The starting design was a 124-residue nanobody, modelled against the helical surface of tubulin-specific chaperone A from Cyanidiaceae.

Target sequence: MDSKLGRELRIKLGVALRTAKDLDYYEKELVTLRMRIEEERKNGSDCLRQLQDVFSETEAMIPDARFRLQRATQELEVALNKASFAGAADESDTSRAEVLLQELRTKQLVR

Starting nanobody: QVQLQESGGGLVQPGGSLRLSCAASGRTSDFYSMGWFRQAPGKGREFVASIWWGSGTTDYTDSVKGRFTISRDNAKNTMYLQMNNLKPEDTATYYCARGDPFSYDSSGQPKIHWGQGTQVTVSS

Here is the predicted structure of the unmutated complex.
């Protein structure tokens, strides 16, 4: 196995997995914050403005997280092609890449 | 069974252009890539360009960036390599390849299908 191309594939796979987790984290955080804002609005809380500011900051991370994921996915595809054509692709890495890429397309998170 | 047919090679002067074509039959899914490789006499086969069929993501070896463009026509199941500003160093047999990165041979490596090659000669 060509360790250079195989290492590149593994690195790009790791980046794609991490950026997918980052986006998922921010989206789940927005759900949590929305629920907290609704509860504080009903209670007339003094903390409502602060929660709304945190929500806006978290929401502002979504476009960047989506962009990083799309770029990471493109780089993974390039690394996968290079390793595959050179006979340097470890089946464990290519199997994980397949699962990730199928999941991201099913969720329409990459274009 | 995947079969690949290259065409478009020939003799050209330095600075000239050629367009290679690779027609594929036996297509299965969008989860595959295609590419061009070349082999000059006395050298190993080297990567030139690739394209991920579904997403259109491309890659190029450094020596051809800005001069070569890989593209595809889904309706014709055909990949192209537009080669501009050709140099004597580009002289080689050019091979079309299809990689099925999620289909594995007995050694656990992704399956690769190769064409027969087309000659490109750049001389003054």
């Amino acid at each position: 196995m060509d360790s250079k191309l195989g290492r590149e594939l593994r690195i790009k796979l790791g980046v794609a997995l991490r950026t997918a987790k980052d986006l998922d984290y921010y989206e789940k955080e927005l759900v949590t914050l929305r629920m907290r804002i609704e509860e504080e609005r009903k209670n007339g809380s003094d903390c409502l403005r602060q929660l709304q500011d945190v929500f806006s900051e978290t929401e502002a991370m979504i476009p960047d997280a989506r962009f990083r994921l799309q770029r990471a996915t493109q780089e993974l595809e390039v690394a996968l092609n290079k390793a595959s054509f050179a006979g340097a692709a470890d089946e464990s890495d290519t199997s994980r890449a397949e699962v990730l890429l199928q999941e991201l397309r099913t969720k329409q998170l990459v274009r | 069974q995947v079969q690949l047919q290259e065409s478009g090679g020939g003799l050209v002067q330095p600075g000239g252009s050629l367009r290679l074509s690779c027609a594929a039959s036996g297509r299965t899914s969008d989860f595959y890539s295609m590419g061009w490789f070349r082999q000059a006499p006395g050298k190993g086969r080297e990567f030139v360009a690739s394209i991920w069929w579904g997403s259109g993501t491309t890659d190029y070896t450094d020596s051809v960036k800005g001069r070569f463009t890989i593209s595809r026509d889904n309706a014709k199941n055909t990949m192209y390599l537009q080669m501009n500003n050709l140099k004597p160093e580009d002289t080689a047999t050019y091979y079309c390849a299809r990689g099925d990165p999620f289909s594995y041979d007995s050694s656990g490596q992704p399956k690769i299908h190769w064409g027969q090659g087309t000659q490109v000669t750049v001389s003054s």

Residues are numbered sequentially along each chain, not by an antibody scheme. The binder's CDR2 lay along target residues Q74 to K82, with W52 against E77, L80 and N81. CDR1 reached N81, Q102 and R105, while CDR3 spread from L80 to E98. Binder residues F37, A97 and I112 gathered around the target's F85.

All structures and binding outcomes here are computational estimates, and none has been measured. Each round was compared with the reference, the best design up to that point.

The first round changed R to Y at position 98, which was predicted to leave the binder far less able to bind. This CDR3 arginine had only grazed the target's F85, and the variant could not be placed reliably. So faint a contact does not explain the loss.

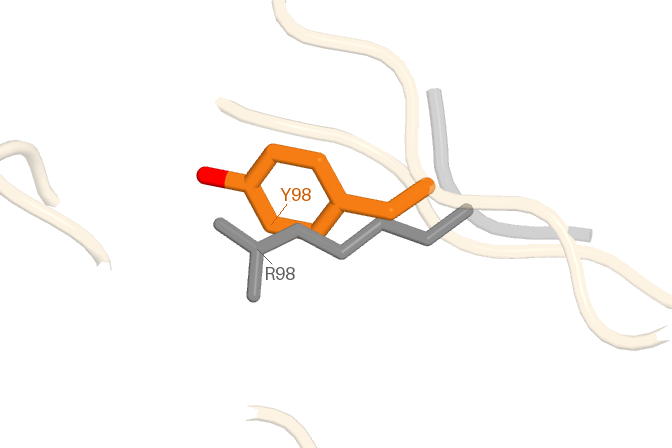
R to Y at position 98, with no target residue near enough to draw; close-ups show old side chains in gray, new ones in orange and target residues in blue. These views use one predicted model apiece and draw its polar contacts as dashes; the discussion ignores those that don't recur across predictions.

Next came R to K at position 98, and of the two designs, the reference was the better predicted binder by far. Lysine kept the positive charge, yet gave no dependable pose. Arginine may be needed to support the loop's own shape.

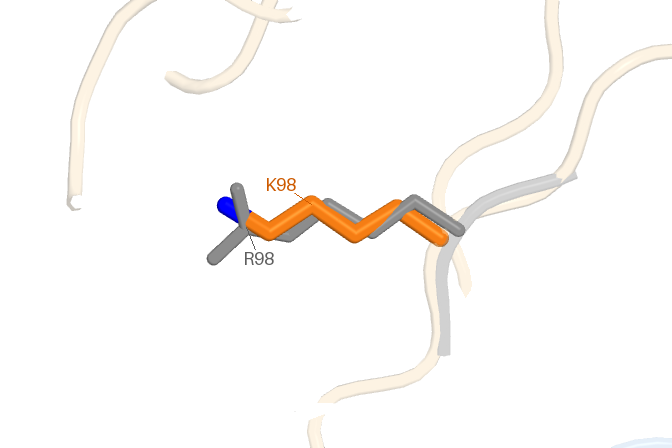
R to K at position 98, with no target residue close enough to show.

With Q to F at position 109, predicted binding suffered badly. The CDR3 glutamine had rested on the target's G87 and hydrogen-bonded to the backbone of A88 and A89. A phenyl ring cannot make those bonds, and the model found no convincing placement.

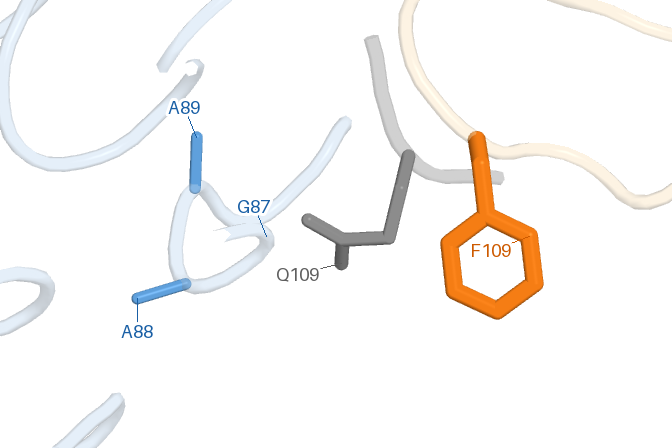
Q to F at position 109, beside target G87, A88 and A89.

Changing T to Y at position 57 gave a variant expected to bind much less tightly. In CDR2, threonine had touched the target's Q74 and E77 and hydrogen-bonded to the latter. The variant's pose was uncertain, perhaps because tyrosine needs much more room.

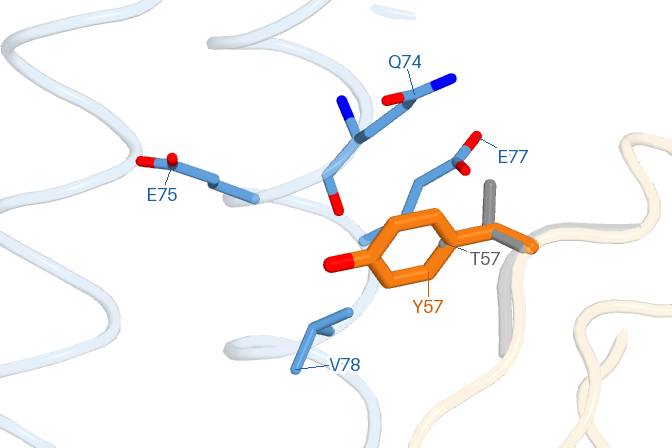
T to Y at position 57, overlaid on the earlier pose near target Q74, E77 and V78.

The change of W to Q at position 52 was predicted to weaken binding severely. Tryptophan had covered the target's E77, L80 and N81, and no reliable complex emerged without it. A smaller, polar side chain probably cannot replace that broad surface.

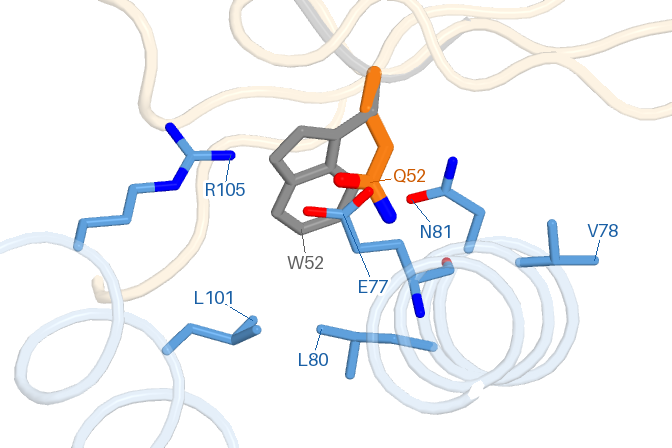
W to Q at position 52, overlaid on the earlier pose near target E77, L80 and N81.

Between the reference and a variant with Y to R at position 104, the prediction strongly favored the reference. The CDR3 tyrosine had leaned on the target's E91 and hydrogen-bonded to T94. Arginine might seem a natural partner for glutamate, but it yielded no trustworthy pose.

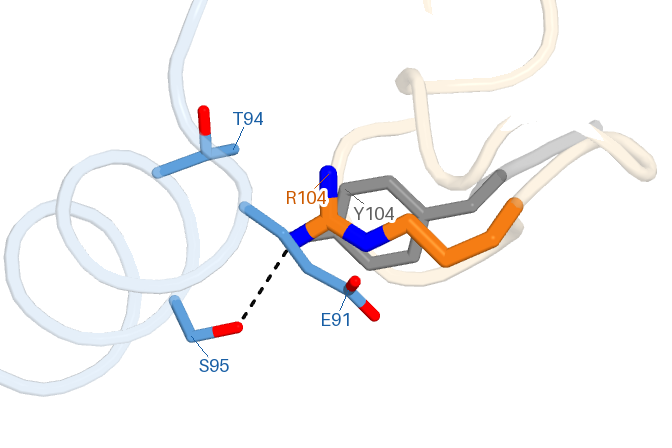
Y to R at position 104, with target E91, T94 and S95.

For S to T at position 55, modelled binding fell sharply. This CDR2 serine had hydrogen-bonded to the target's E77. Threonine retains a hydroxyl, yet the variant could not be placed with confidence, suggesting little tolerance for its extra methyl group.

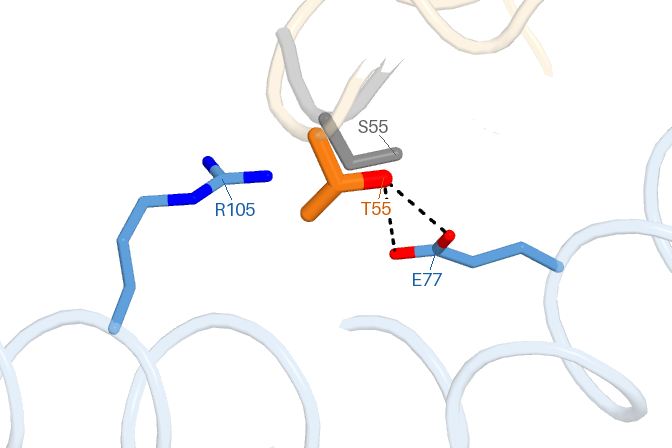
S to T at position 55, near target E77 and R105.

A variant with S to A at position 55 was also expected to bind far less tightly, with no settled pose. Alanine is small but cannot hydrogen-bond to the target's E77. Together, these substitutions suggest the site needs both a hydroxyl and minimal bulk.

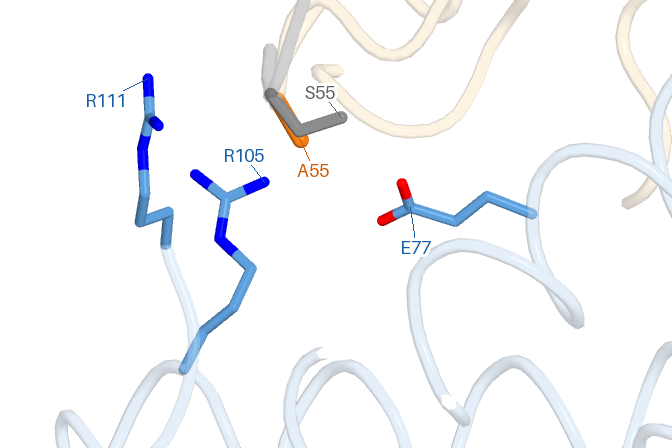
S to A at position 55, near target E77, R105 and R111.

Changing Y to Q at position 104 left the binder less able to bind, according to the model. Glutamine touched the target's E91 and hydrogen-bonded to it, but the bond to T94 disappeared, as did the one from binder Q109 to the backbone of target A88. Since arginine also fared poorly, the ring itself may matter here.

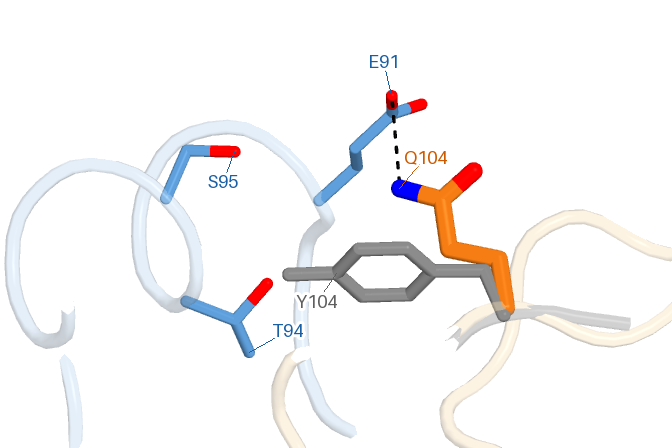
Y to Q at position 104, with target E91, T94 and S95.

Set against a variant with F to R at position 102, the reference was predicted to be much the better binder. The CDR3 phenylalanine had nestled against the target's L80, T94 and E98. Arginine gave no credible pose, so a possible charge pair with E98 apparently could not replace that fit.

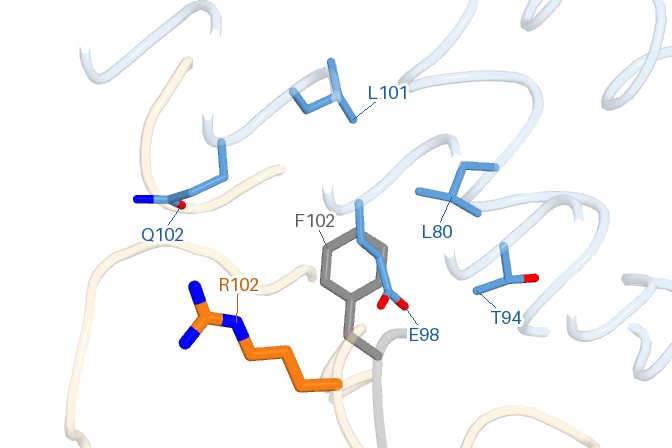
F to R at position 102, among target L80, T94 and E98.

With F to Y at position 102, computed binding again dropped steeply and the placement was unreliable. Tyrosine adds only a hydroxyl, which suggests that the spot beside the target's L80 was too snug or too nonpolar for it.

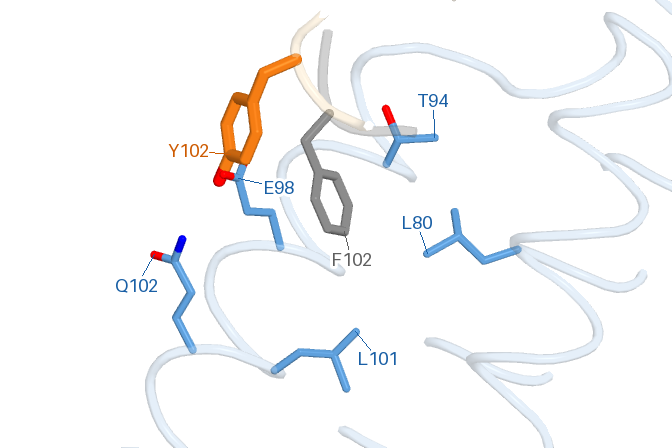
F to Y at position 102, overlaid on the earlier pose near target L80, T94 and E98.

The variant with G to L at position 99 was expected to bind more tightly. Glycine in CDR3 had scarcely reached the target's F85, whereas leucine pressed against N81, S84 and F85. Filling this space with a hydrophobic side chain probably outweighed losing the bond between binder Q109 and the backbone of target A88. This design became the reference.

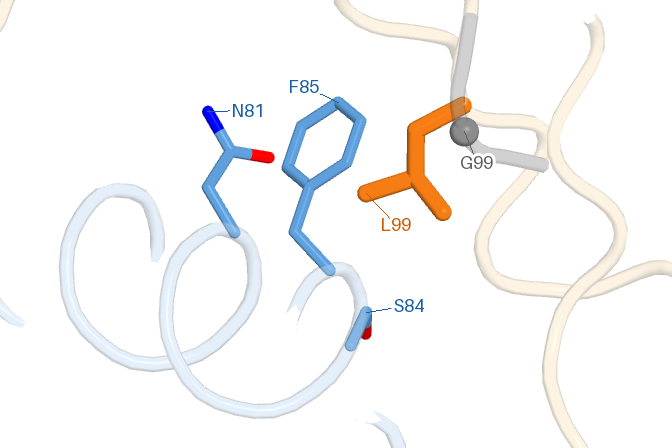
G to L at position 99, against target N81, S84 and F85.

Changing G to R at position 108 was predicted to leave binding about as it was. This CDR3 glycine had only brushed the target's E91, and arginine formed a salt bridge with it. Such pairs often gain little when they compete with water, which may apply here. The change was not kept.

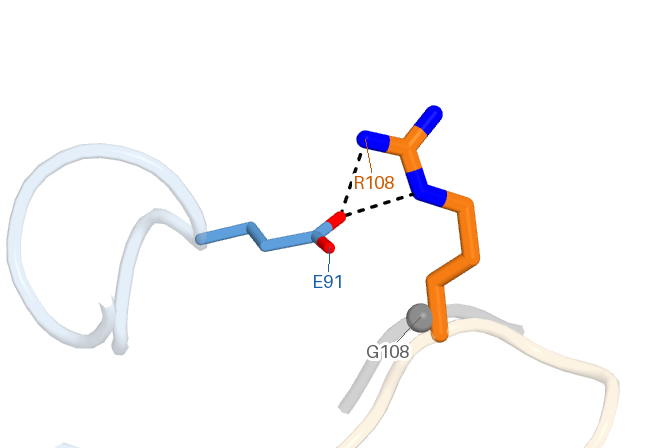
G to R at position 108, with target E91.

Of the reference and a variant with P to Y at position 101, the variant was the better predicted binder. Proline in CDR3 had touched only the target's L80. Tyrosine kept that contact, reached E98, and hydrogen-bonded to both the side chain and backbone of N81.

Its surroundings adjusted too. Binder W52 gained contact with target L101, and the backbones of binder S55 and F102 bonded to target R111 and E98, respectively. Meanwhile, binder D30 lost a salt bridge with R105, L99 let go of N81, and F102 left L80. The gain may therefore reflect both the larger side chain and this resettling. The new reference carried L99 and Y101.

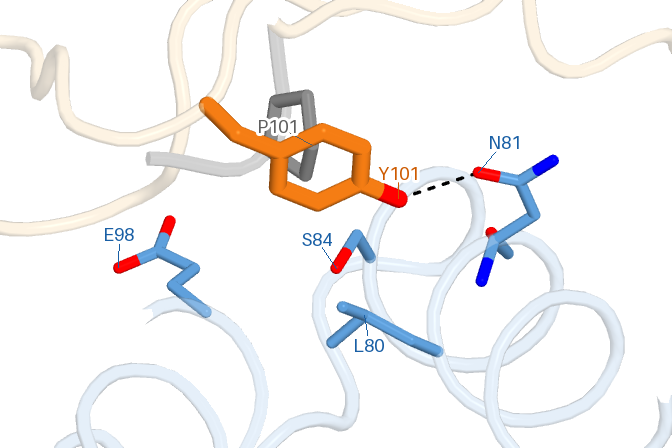
P to Y at position 101, among target L80, N81, S84 and E98.

For T to H at position 57, predicted binding suffered heavily. Histidine still touched the target's Q74 and hydrogen-bonded to E77, but it no longer lay snugly against E77, and binder S55 lost its backbone bond to R111. As with tyrosine, a ring seems to fit poorly here.

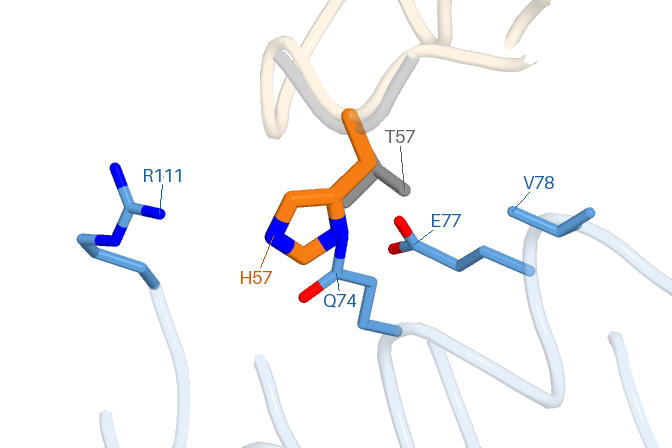
T to H at position 57, near target Q74, E77 and R111.

A variant with S to D at position 55 was expected to bind much more weakly. Serine's bonds to the target's E77 and R111 vanished, and the binder adopted a different pose, with aspartate forming a salt bridge to target K21. Repulsion from E77 plausibly disfavored the original placement.

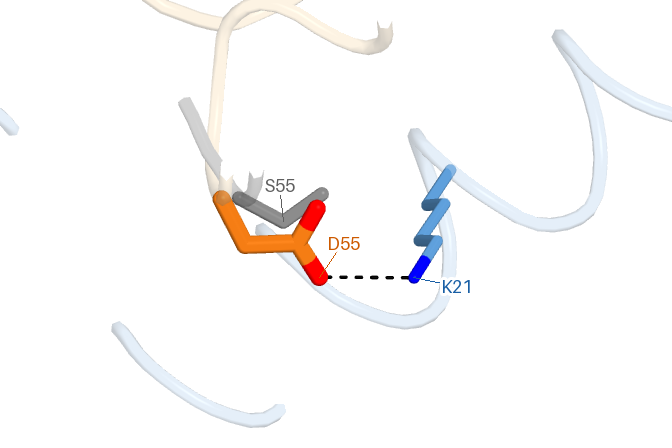
S to D at position 55, with the old binder overlaid on the new pose beside target K21.

Changing T to N at position 57 left the binder about equally able to bind in the model. Asparagine lay less closely against the target's E77 but kept the hydrogen bond to it, still touched Q74, and added a bond to the Q74 backbone. Compact polar residues seem to suit this site. The reference kept threonine.

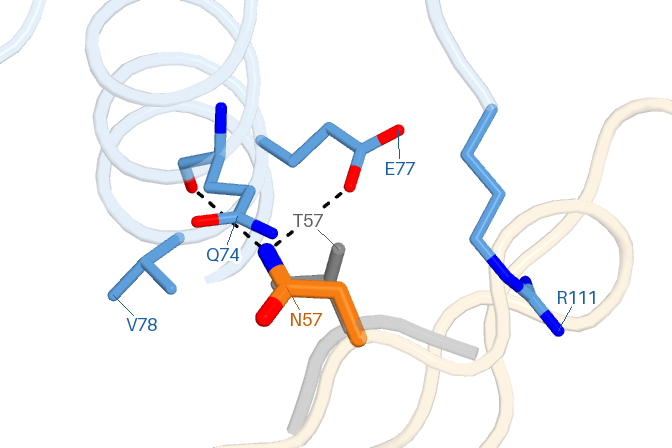
T to N at position 57, near target Q74, E77 and V78.

Between the reference and a variant with Y to F at position 101, the prediction favored neither. Phenylalanine preserved the contacts with the target's L80 and E98 while giving up the hydrogen bonds to N81. That suggests the ring, more than the hydroxyl, supplied the benefit over proline. Tyrosine stayed.

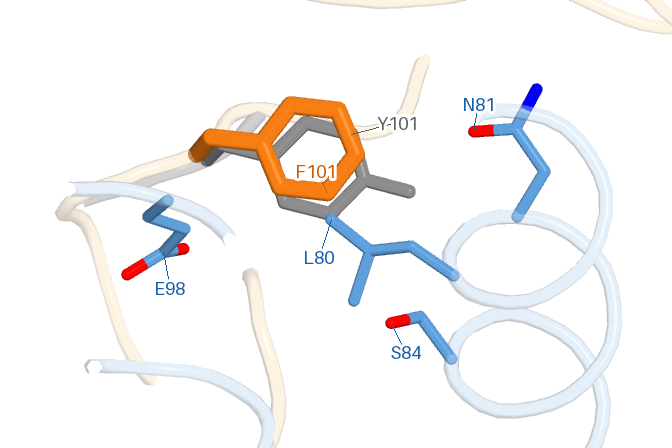
Y to F at position 101, among target L80, N81, S84 and E98.

The best design overall combined G to L at position 99 with P to Y at position 101. It had a confidently modelled interface and was predicted to bind far better than the starting nanobody.

Final nanobody: QVQLQESGGGLVQPGGSLRLSCAASGRTSDFYSMGWFRQAPGKGREFVASIWWGSGTTDYTDSVKGRFTISRDNAKNTMYLQMNNLKPEDTATYYCARLDYFSYDSSGQPKIHWGQGTQVTVSS

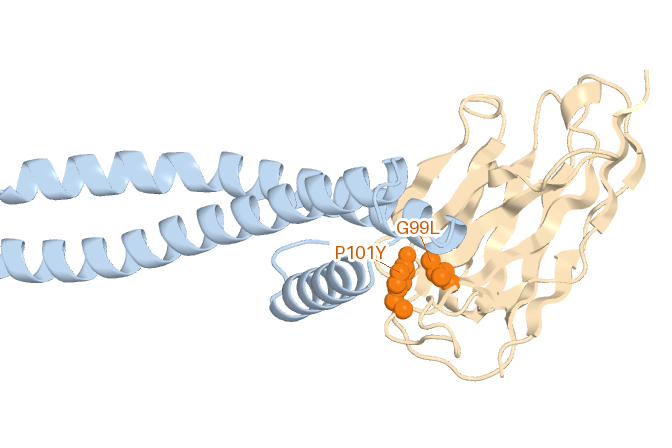
The final complex, with the target pale blue, the binder pale orange and the changed side chains as orange spheres.

For this target, the predictions favor hydrophobic and aromatic coverage of the helical surface around L80, N81 and F85. On the binder, that means tryptophan at 52, leucine at 99 beside F37, A97 and I112, and tyrosine or phenylalanine at 101. They also favor keeping F102 and Y104, which both ended up against the target's E98.

Near the target's E77, the models prefer small hydrogen-bonding side chains: serine at binder position 55, and threonine or asparagine at 57. Binder R98 and Q109 look worth preserving, although neither featured among the final design's main contacts.

The predictions argue against rings at 57, a negative charge at 55, and trading the interface's aromatic residues for flexible polar ones. Even conservative swaps proved costly at 55, 98 and 102, and neither new salt bridge improved predicted binding. The modelled gains came where larger side chains on CDR3 reached more of the target's surface.